Q: The target is a CRP-like cAMP-binding protein from Actinomycetes, and the design is a 74-residue minibinder.

Target sequence: MFRDPAGPGPKTCRTARNIPITPRAARWLIQCLTGDTAVDVPDGDVAELAAHLAVRILPAGADAFASGDRPDGVSVIRSGAIELMIGEGPHRRVAQVLRQGDVFGDIPLLLDRDPPYRPRAATTTTCLWIAAEDFRRLVSDRPVLARVWLISCARRFFDSQARLLRLVDGALPQRVARHLLSEARDGVVALPQATLAAMLGIPRPSLNRVLRDFERRRLISLHYRQVRLLDIDGLRRAAHD

Starting binder: PLFDVDELSEAQRQRLLEAIIDAVAKQYGISYDELLAAYESSGITRDELLRAFARGPDSEEFVALVRRILRARR

How does this binder sit?

A: All structures and binding effects described here are computed predictions rather than experimental measurements. The binder's opening loop hydrogen-bonds to target Thr22, while its Phe3, Leu8 and Gln12 gather around target Ile19. Its first helix runs past target Arg14, Pro59 and Thr124. Binder Phe53 rests against target Ile57 and Thr126, and the following loop meets target Arg78 and Ser79.

Q: What happens when the binder takes p.Asp22Arg, p.Val24Ile and p.Gly56Asp?

A: Originally, Asp22 forms a salt bridge with target Arg14, Val24 has no lasting contact, and Gly56 grazes target Arg78. The variant is a large predicted gain and becomes the running best. Arg22 and Ile24 have no steady partner, but Asp56 takes over from binder Asp58 in pairing with target Arg78. That bridge may be better placed, though no substitution is tested alone.

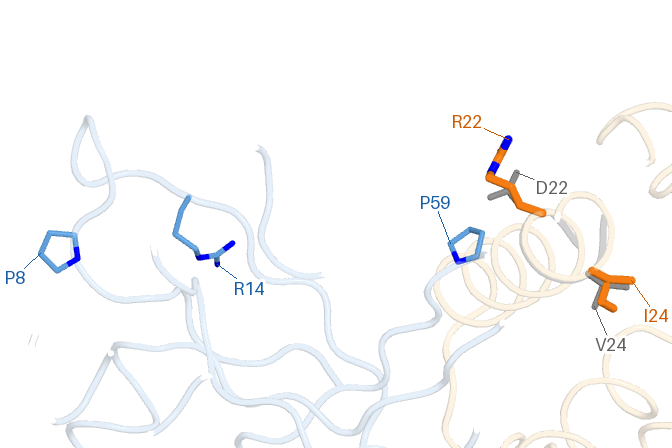
Binder p.Asp22Arg and p.Val24Ile, old side chains gray and new ones orange, with target Pro8, Arg14 and Pro59 in blue. Here and below, any dashes link polar atoms that lie close in one sampled model; the text follows the consensus of the predictions, so the two can differ.

Q: Building on that, what about p.Leu2Asn, p.Leu16Gly and p.Phe53Asp?

A: Leu2 pairs backbones with target Thr22 and lies against target Arg78 and Leu128. Leu16 brushes target Ile57, which Phe53 covers along with target Thr126. Predicted affinity decreases sharply. No reliable pose emerges, plausibly because so much nonpolar surface is removed.

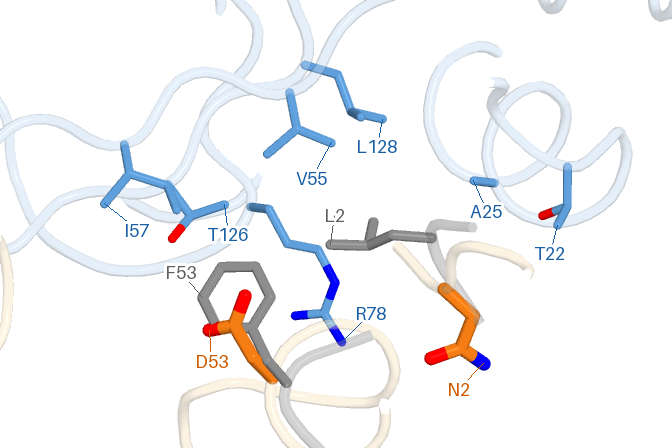
Binder p.Leu2Asn and p.Phe53Asp, overlaid on the earlier pose, with target Thr22, Ile57, Arg78 and Thr126.

Q: And p.Pro1Thr, p.Leu8Lys and p.Phe53Trp?

A: Pro1's backbone hydrogen-bonds to target Thr22, Leu8 touches target Ile19, and Phe53 sits on target Ile57 and Thr126. This is a much poorer predicted binder, with no dependable placement. A charge beside target Ile19 or an oversized ring could be responsible.

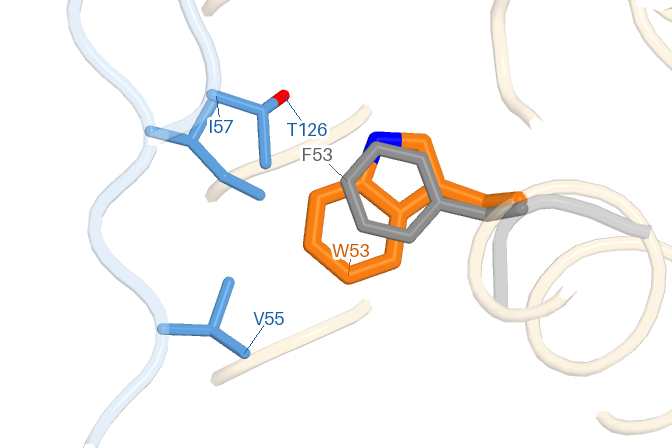
Binder p.Phe53Trp, overlaid on the earlier pose, with target Val55, Ile57 and Thr126.

Q: How do p.Leu2Tyr and p.Leu16Trp fare?

A: Leu2 meets target Thr22, Arg78 and Leu128, while Leu16 just reaches target Ile57. The pair comes out far behind in the prediction. The binding geometry is uncertain; perhaps one or both sites lack room for an aromatic ring.

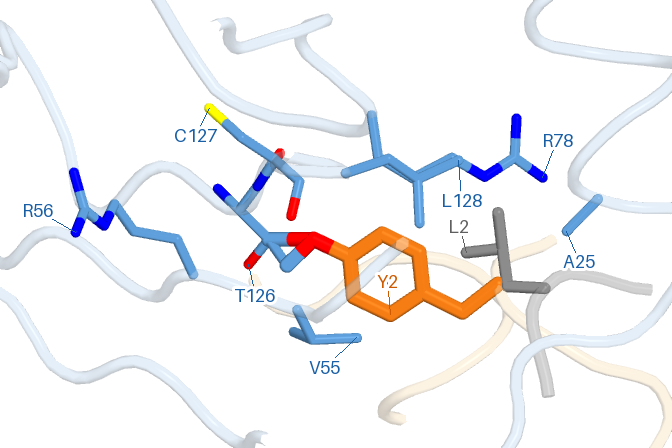
Binder p.Leu2Tyr with target Ala25, Arg78 and Leu128.

Q: What do p.Lys26Phe and p.Val63Asp do?

A: Lys26 lies along target Pro59 and Ala60, and Val63, in the fourth helix, has no steady target partner. The result is a large predicted loss. Phe26 keeps those contacts and adds target Pro8, so its packing offers no explanation. Binder Arg22 now approaches the similarly charged target Arg14, and Asp63 might destabilize the binder's fold.

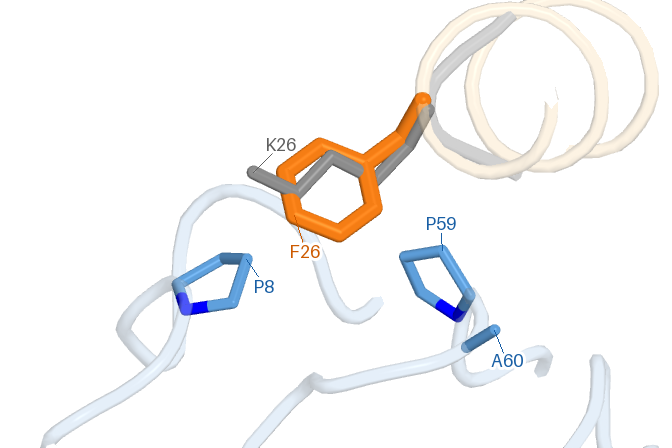
Binder p.Lys26Phe, old binder overlaid on the new pose, with target Pro8, Pro59 and Ala60.

Q: What about p.Ser9Leu with p.Pro57Asp?

A: Both are loop positions: Ser9 makes no lasting contact, whereas Pro57 nestles against target Arg78 and Ser79. Predicted affinity decreases greatly, and the pose is unresolved. Proline's rigid ring may shape the loop that presents binder Asp56.

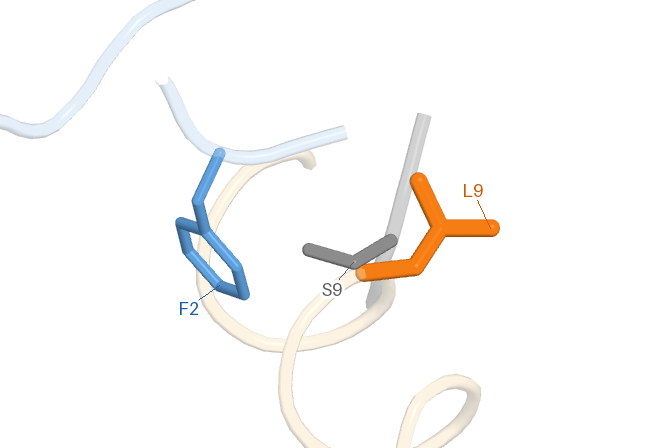
Binder p.Ser9Leu, overlaid on the earlier pose, with target Phe2.

Q: And p.Pro1Ser, p.Phe3Asp and p.Pro57Ala?

A: Pro1 bonds to target Thr22, Phe3 spans target Ile19 and Val55, and Pro57 meets target Arg78 and Ser79. The variant comes out far behind in the prediction, without a trustworthy pose. Aspartate probably suits Phe3's greasy site badly, though losing either proline could contribute.

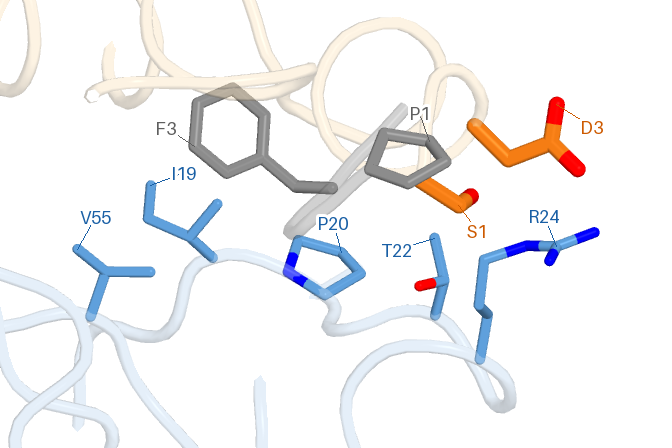
Binder p.Phe3Asp and p.Pro1Ser, overlaid on the earlier pose, with target Ile19, Thr22 and Val55.

Q: How about p.Phe53Met with p.Pro57Lys?

A: Phe53 covers target Ile57 and Thr126, and Pro57 adjoins target Arg78 and Ser79. The predicted loss is large. No clear arrangement emerges, but methionine lacks the flat ring, and lysine could repel target Arg78.

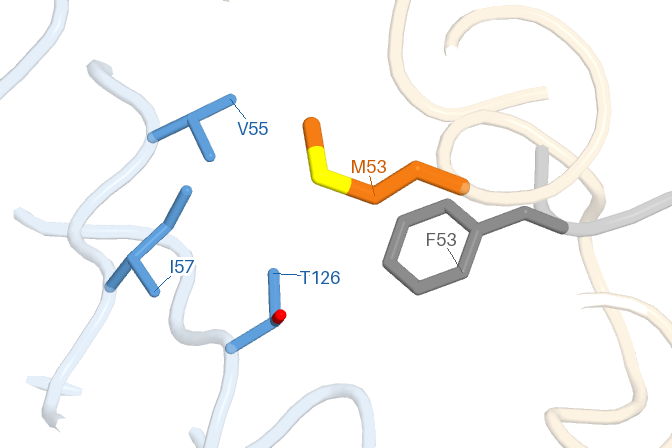
Binder p.Phe53Met with target Val55, Ile57 and Thr126.

Q: What follows from p.Leu16Trp and p.Gln27Leu?

A: In the first helix, Leu16 skims target Ile57 and Gln27 hydrogen-bonds to target Thr124. This is a far poorer predicted binder that cannot be placed reliably. Leucine's side chain cannot make that bond, and both Trp16 variants do badly, hinting at crowding without isolating it.

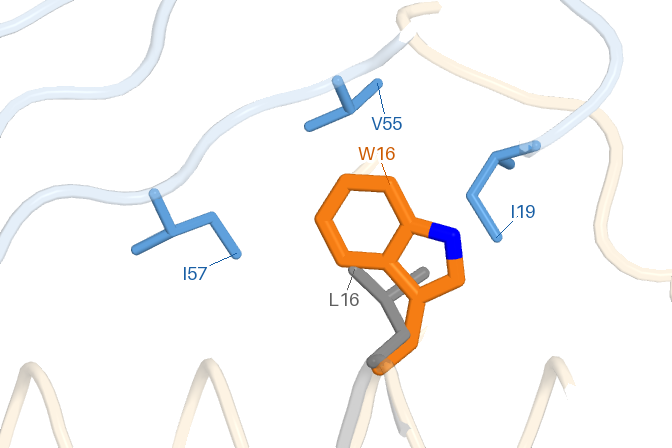
Binder p.Leu16Trp, overlaid on the earlier pose, with target Ile19, Val55 and Ile57.

Q: And p.Glu7Trp, p.Gln27Ser and p.Asp56Trp?

A: Glu7 has no regular partner, Gln27 bonds to target Thr124, and Asp56 pairs with target Arg78. Predicted affinity decreases steeply. Ser27 keeps its bond and adds one to target Ala60's backbone, Trp56 hydrogen-bonds to target Arg78 and Ser79, and Trp7 stays unengaged. The salt bridge reverts to binder Asp58, and Phe3 leaves target Val55. This fits the idea that position 56 is the better place for the acid.

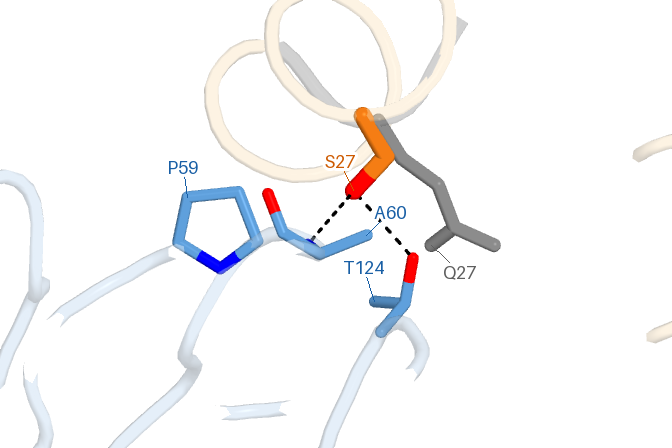
Binder p.Gln27Ser, old binder overlaid on the new pose, with target Pro59, Ala60 and Thr124.

Q: What about p.Glu7Tyr, p.Ala19Met and p.Ile20Val?

A: Glu7 lacks a steady contact, while Ala19 and Ile20 only graze target Ile57. Predicted affinity is essentially unchanged, so the running best stays. Met19 reaches target Arg14, Thr15, Ala16 and Ile57, and binder Arg15 bonds to target Thr15's backbone. However, binder Arg22 nears target Arg14, and repulsion may cancel the added packing.

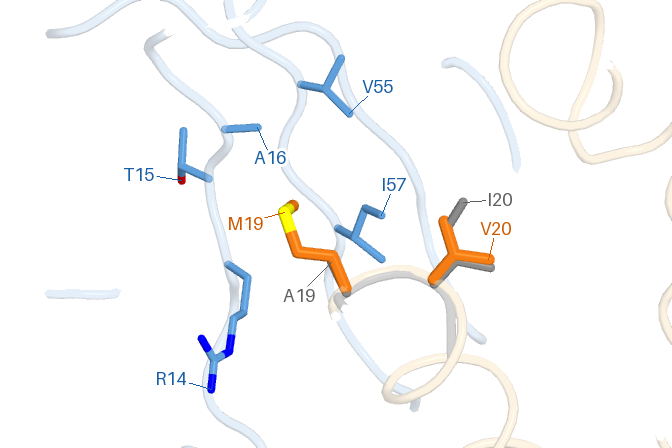
Binder p.Ala19Met and p.Ile20Val, old binder overlaid on the new pose, with target Arg14, Thr15, Ala16 and Ile57.

Q: How do p.Ile20Ala and p.Phe53Tyr compare?

A: Ile20 lightly touches target Ile57; Phe53 rests on it and on target Thr126. The variant comes out behind in the prediction. Tyr53 retains the packing and hydrogen-bonds to target Thr126, while binder Leu2 loses target Leu128. The new bond may not repay the cost of stripping water from a hydroxyl, or of shrinking residue 20.

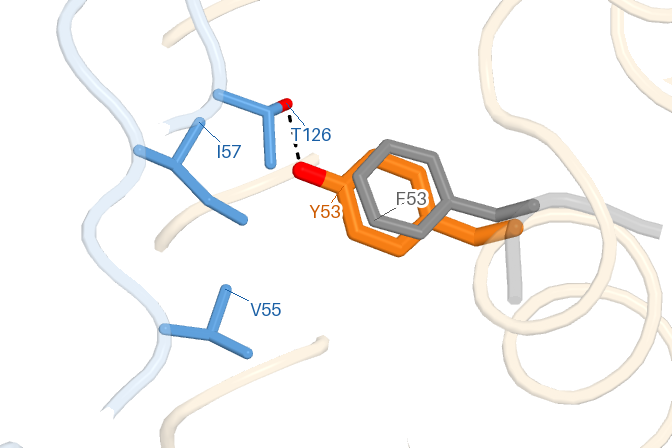
Binder p.Phe53Tyr with target Val55, Ile57 and Thr126.

Q: And p.Phe3Tyr, p.Arg15Lys and p.Leu16Met?

A: Phe3 contacts target Ile19 and Val55, Arg15 has no stable partner, and Leu16 brushes target Ile57. These conservative substitutions bring a large predicted loss. Tyr3 adds target Pro20 and Ile21, and Met16 meets target Ile19, but the binder shifts, and its Ala23 and Gln27 lose their hydrogen bonds to target Thr124. Local contacts apparently come at the expense of overall fit.

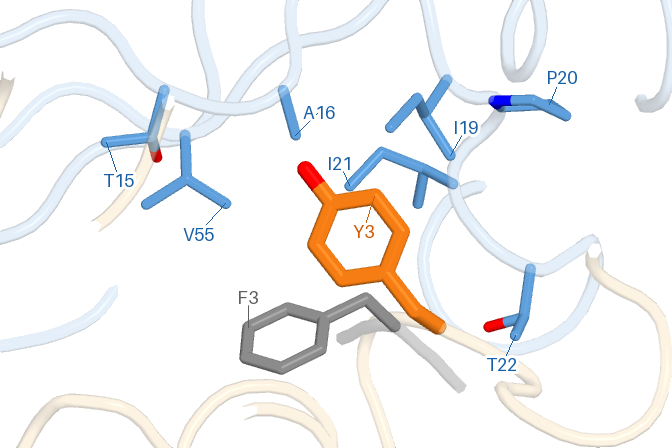
Binder p.Phe3Tyr with target Ile19, Pro20, Ile21 and Val55.

Q: What do p.Arg15His and p.Ala19Gln do?

A: Arg15 makes no persistent contact, and Ala19 just reaches target Ile57. Predicted affinity increases, making this the running best. His15 likewise lacks a steady partner and Gln19 only skims target Ile57, so the contacts do not explain the gain.

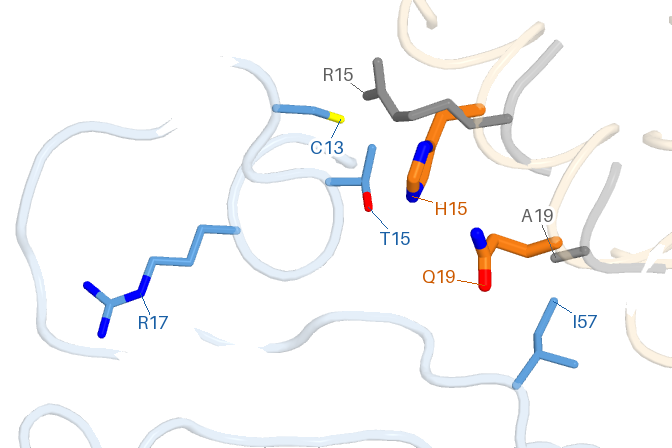
Binder p.Arg15His and p.Ala19Gln with target Cys13, Thr15, Arg17 and Ile57.

Q: From there, what about p.Leu16Ile, p.Ile20Leu and p.Leu70Ala?

A: Leu16 now lies against target Ile19, Ile20 grazes target Ile57, and Leu70, in the fourth helix, has no lasting target contact. This is a better predicted binder and becomes the running best. Ile16 keeps its contact, Leu20 and Gln19 settle onto target Ile57, Ala23 gains target Pro59, and Phe53 gains target Val55. Different branching plausibly tightens the fit, though the three substitutions cannot be separated.

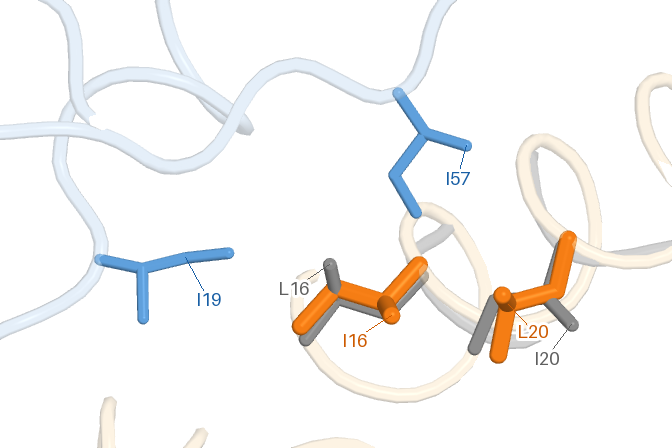
Binder p.Leu16Ile and p.Ile20Leu with target Ile19 and Ile57.

Q: How do p.Phe3Ile, p.Asp4Val and p.Gln12His fare?

A: Phe3 and Gln12 both touch target Ile19, Phe3 also meets target Val55, and Asp4 brushes target Thr22. Predicted affinity decreases sharply, leaving no credible pose. Hydrophobicity alone may be insufficient at position 3, although the other substitutions could matter as much.

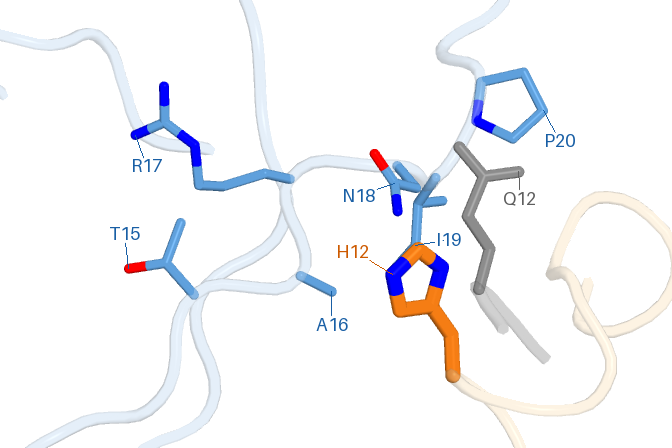
Binder p.Gln12His with target Ala16, Asn18 and Ile19.

Q: And p.Leu8Phe, p.His15Asn and p.Phe53His?

A: In the running best, Leu8 contacts target Ile19 and Pro20, His15 meets target Ala16, and Phe53 covers target Val55, Ile57 and Thr126. The variant comes out far behind in the prediction. The binder moves, with Phe8 and Asn15 merely skimming target Val55. His53 stays on target Ile57 and hydrogen-bonds to target Thr126, and Gln19 bonds to the target backbone. Yet Phe3 and Ile16 leave target Ile19, and Gln27 releases target Thr124, probably outweighing the new bonds.

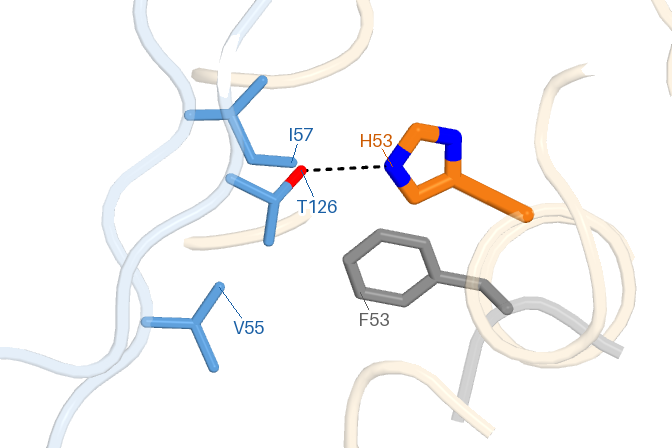
Binder p.Phe53His with target Val55, Ile57 and Thr126.

Q: What about p.Ile16Glu, p.Leu20Lys and p.Asp58Leu?

A: Ile16 rests on target Ile19, Leu20 on target Ile57, and Asp58 hydrogen-bonds to target Ser79. The predicted loss is large, with no settled pose. Placing charges against nonpolar side chains while removing a polar bond is a likely cause.

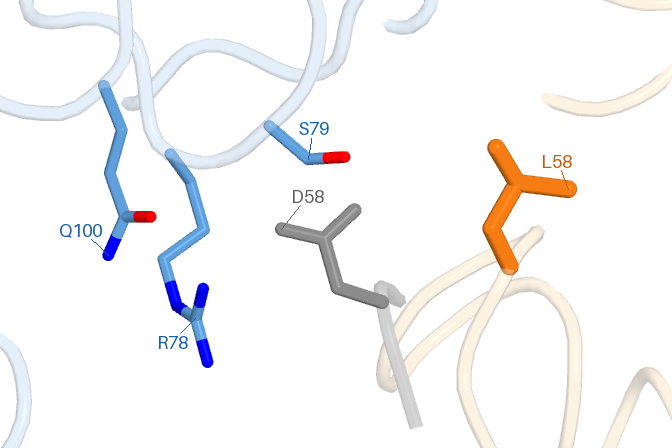
Binder p.Asp58Leu, overlaid on the earlier pose, with target Arg78, Ser79 and Gln100.

Q: Which design is best overall?

A: It carries p.Arg15His, p.Leu16Ile, p.Ala19Gln, p.Ile20Leu, p.Asp22Arg, p.Val24Ile, p.Gly56Asp and p.Leu70Ala. It is a far better predicted binder than the start, with a confidently modelled interface.

Final binder: PLFDVDELSEAQRQHILEQLIRAIAKQYGISYDELLAAYESSGITRDELLRAFARDPDSEEFVALVRRIARARR

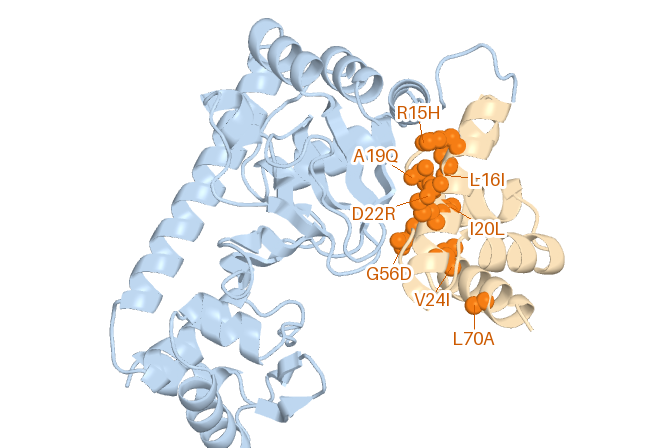
The whole final complex, target pale blue and binder pale orange, with side chains that differ from the start as orange spheres.

Q: What does this target want from a binder?

A: The predictions favor closely fitted nonpolar side chains on two patches. Binder Phe3, Leu8 and Ile16 surround target Ile19, while Leu20 and Phe53 cover target Ile57, with Phe53 extending to target Val55 and Thr126. Every variant replacing Phe3 or Phe53 falls behind, even with another aromatic ring, although each also changes something else.

Around those patches, they favor an opening Pro1 and Leu2 whose backbones bond to target Thr22, a hydrogen-bonding side chain at binder position 27 for target Thr124, and an acidic, proline-containing loop. There, binder Asp56 pairs with target Arg78, Pro57 supplies packing, and Asp58 bonds to target Ser79.

They disfavor variants that put charges on the nonpolar patches, bulky rings at binder positions 2, 8 or 16, or a replacement at Pro57. Extra contacts are no guarantee of higher predicted affinity, especially when the binder shifts and gives up its hold on target Ile19 or Thr124.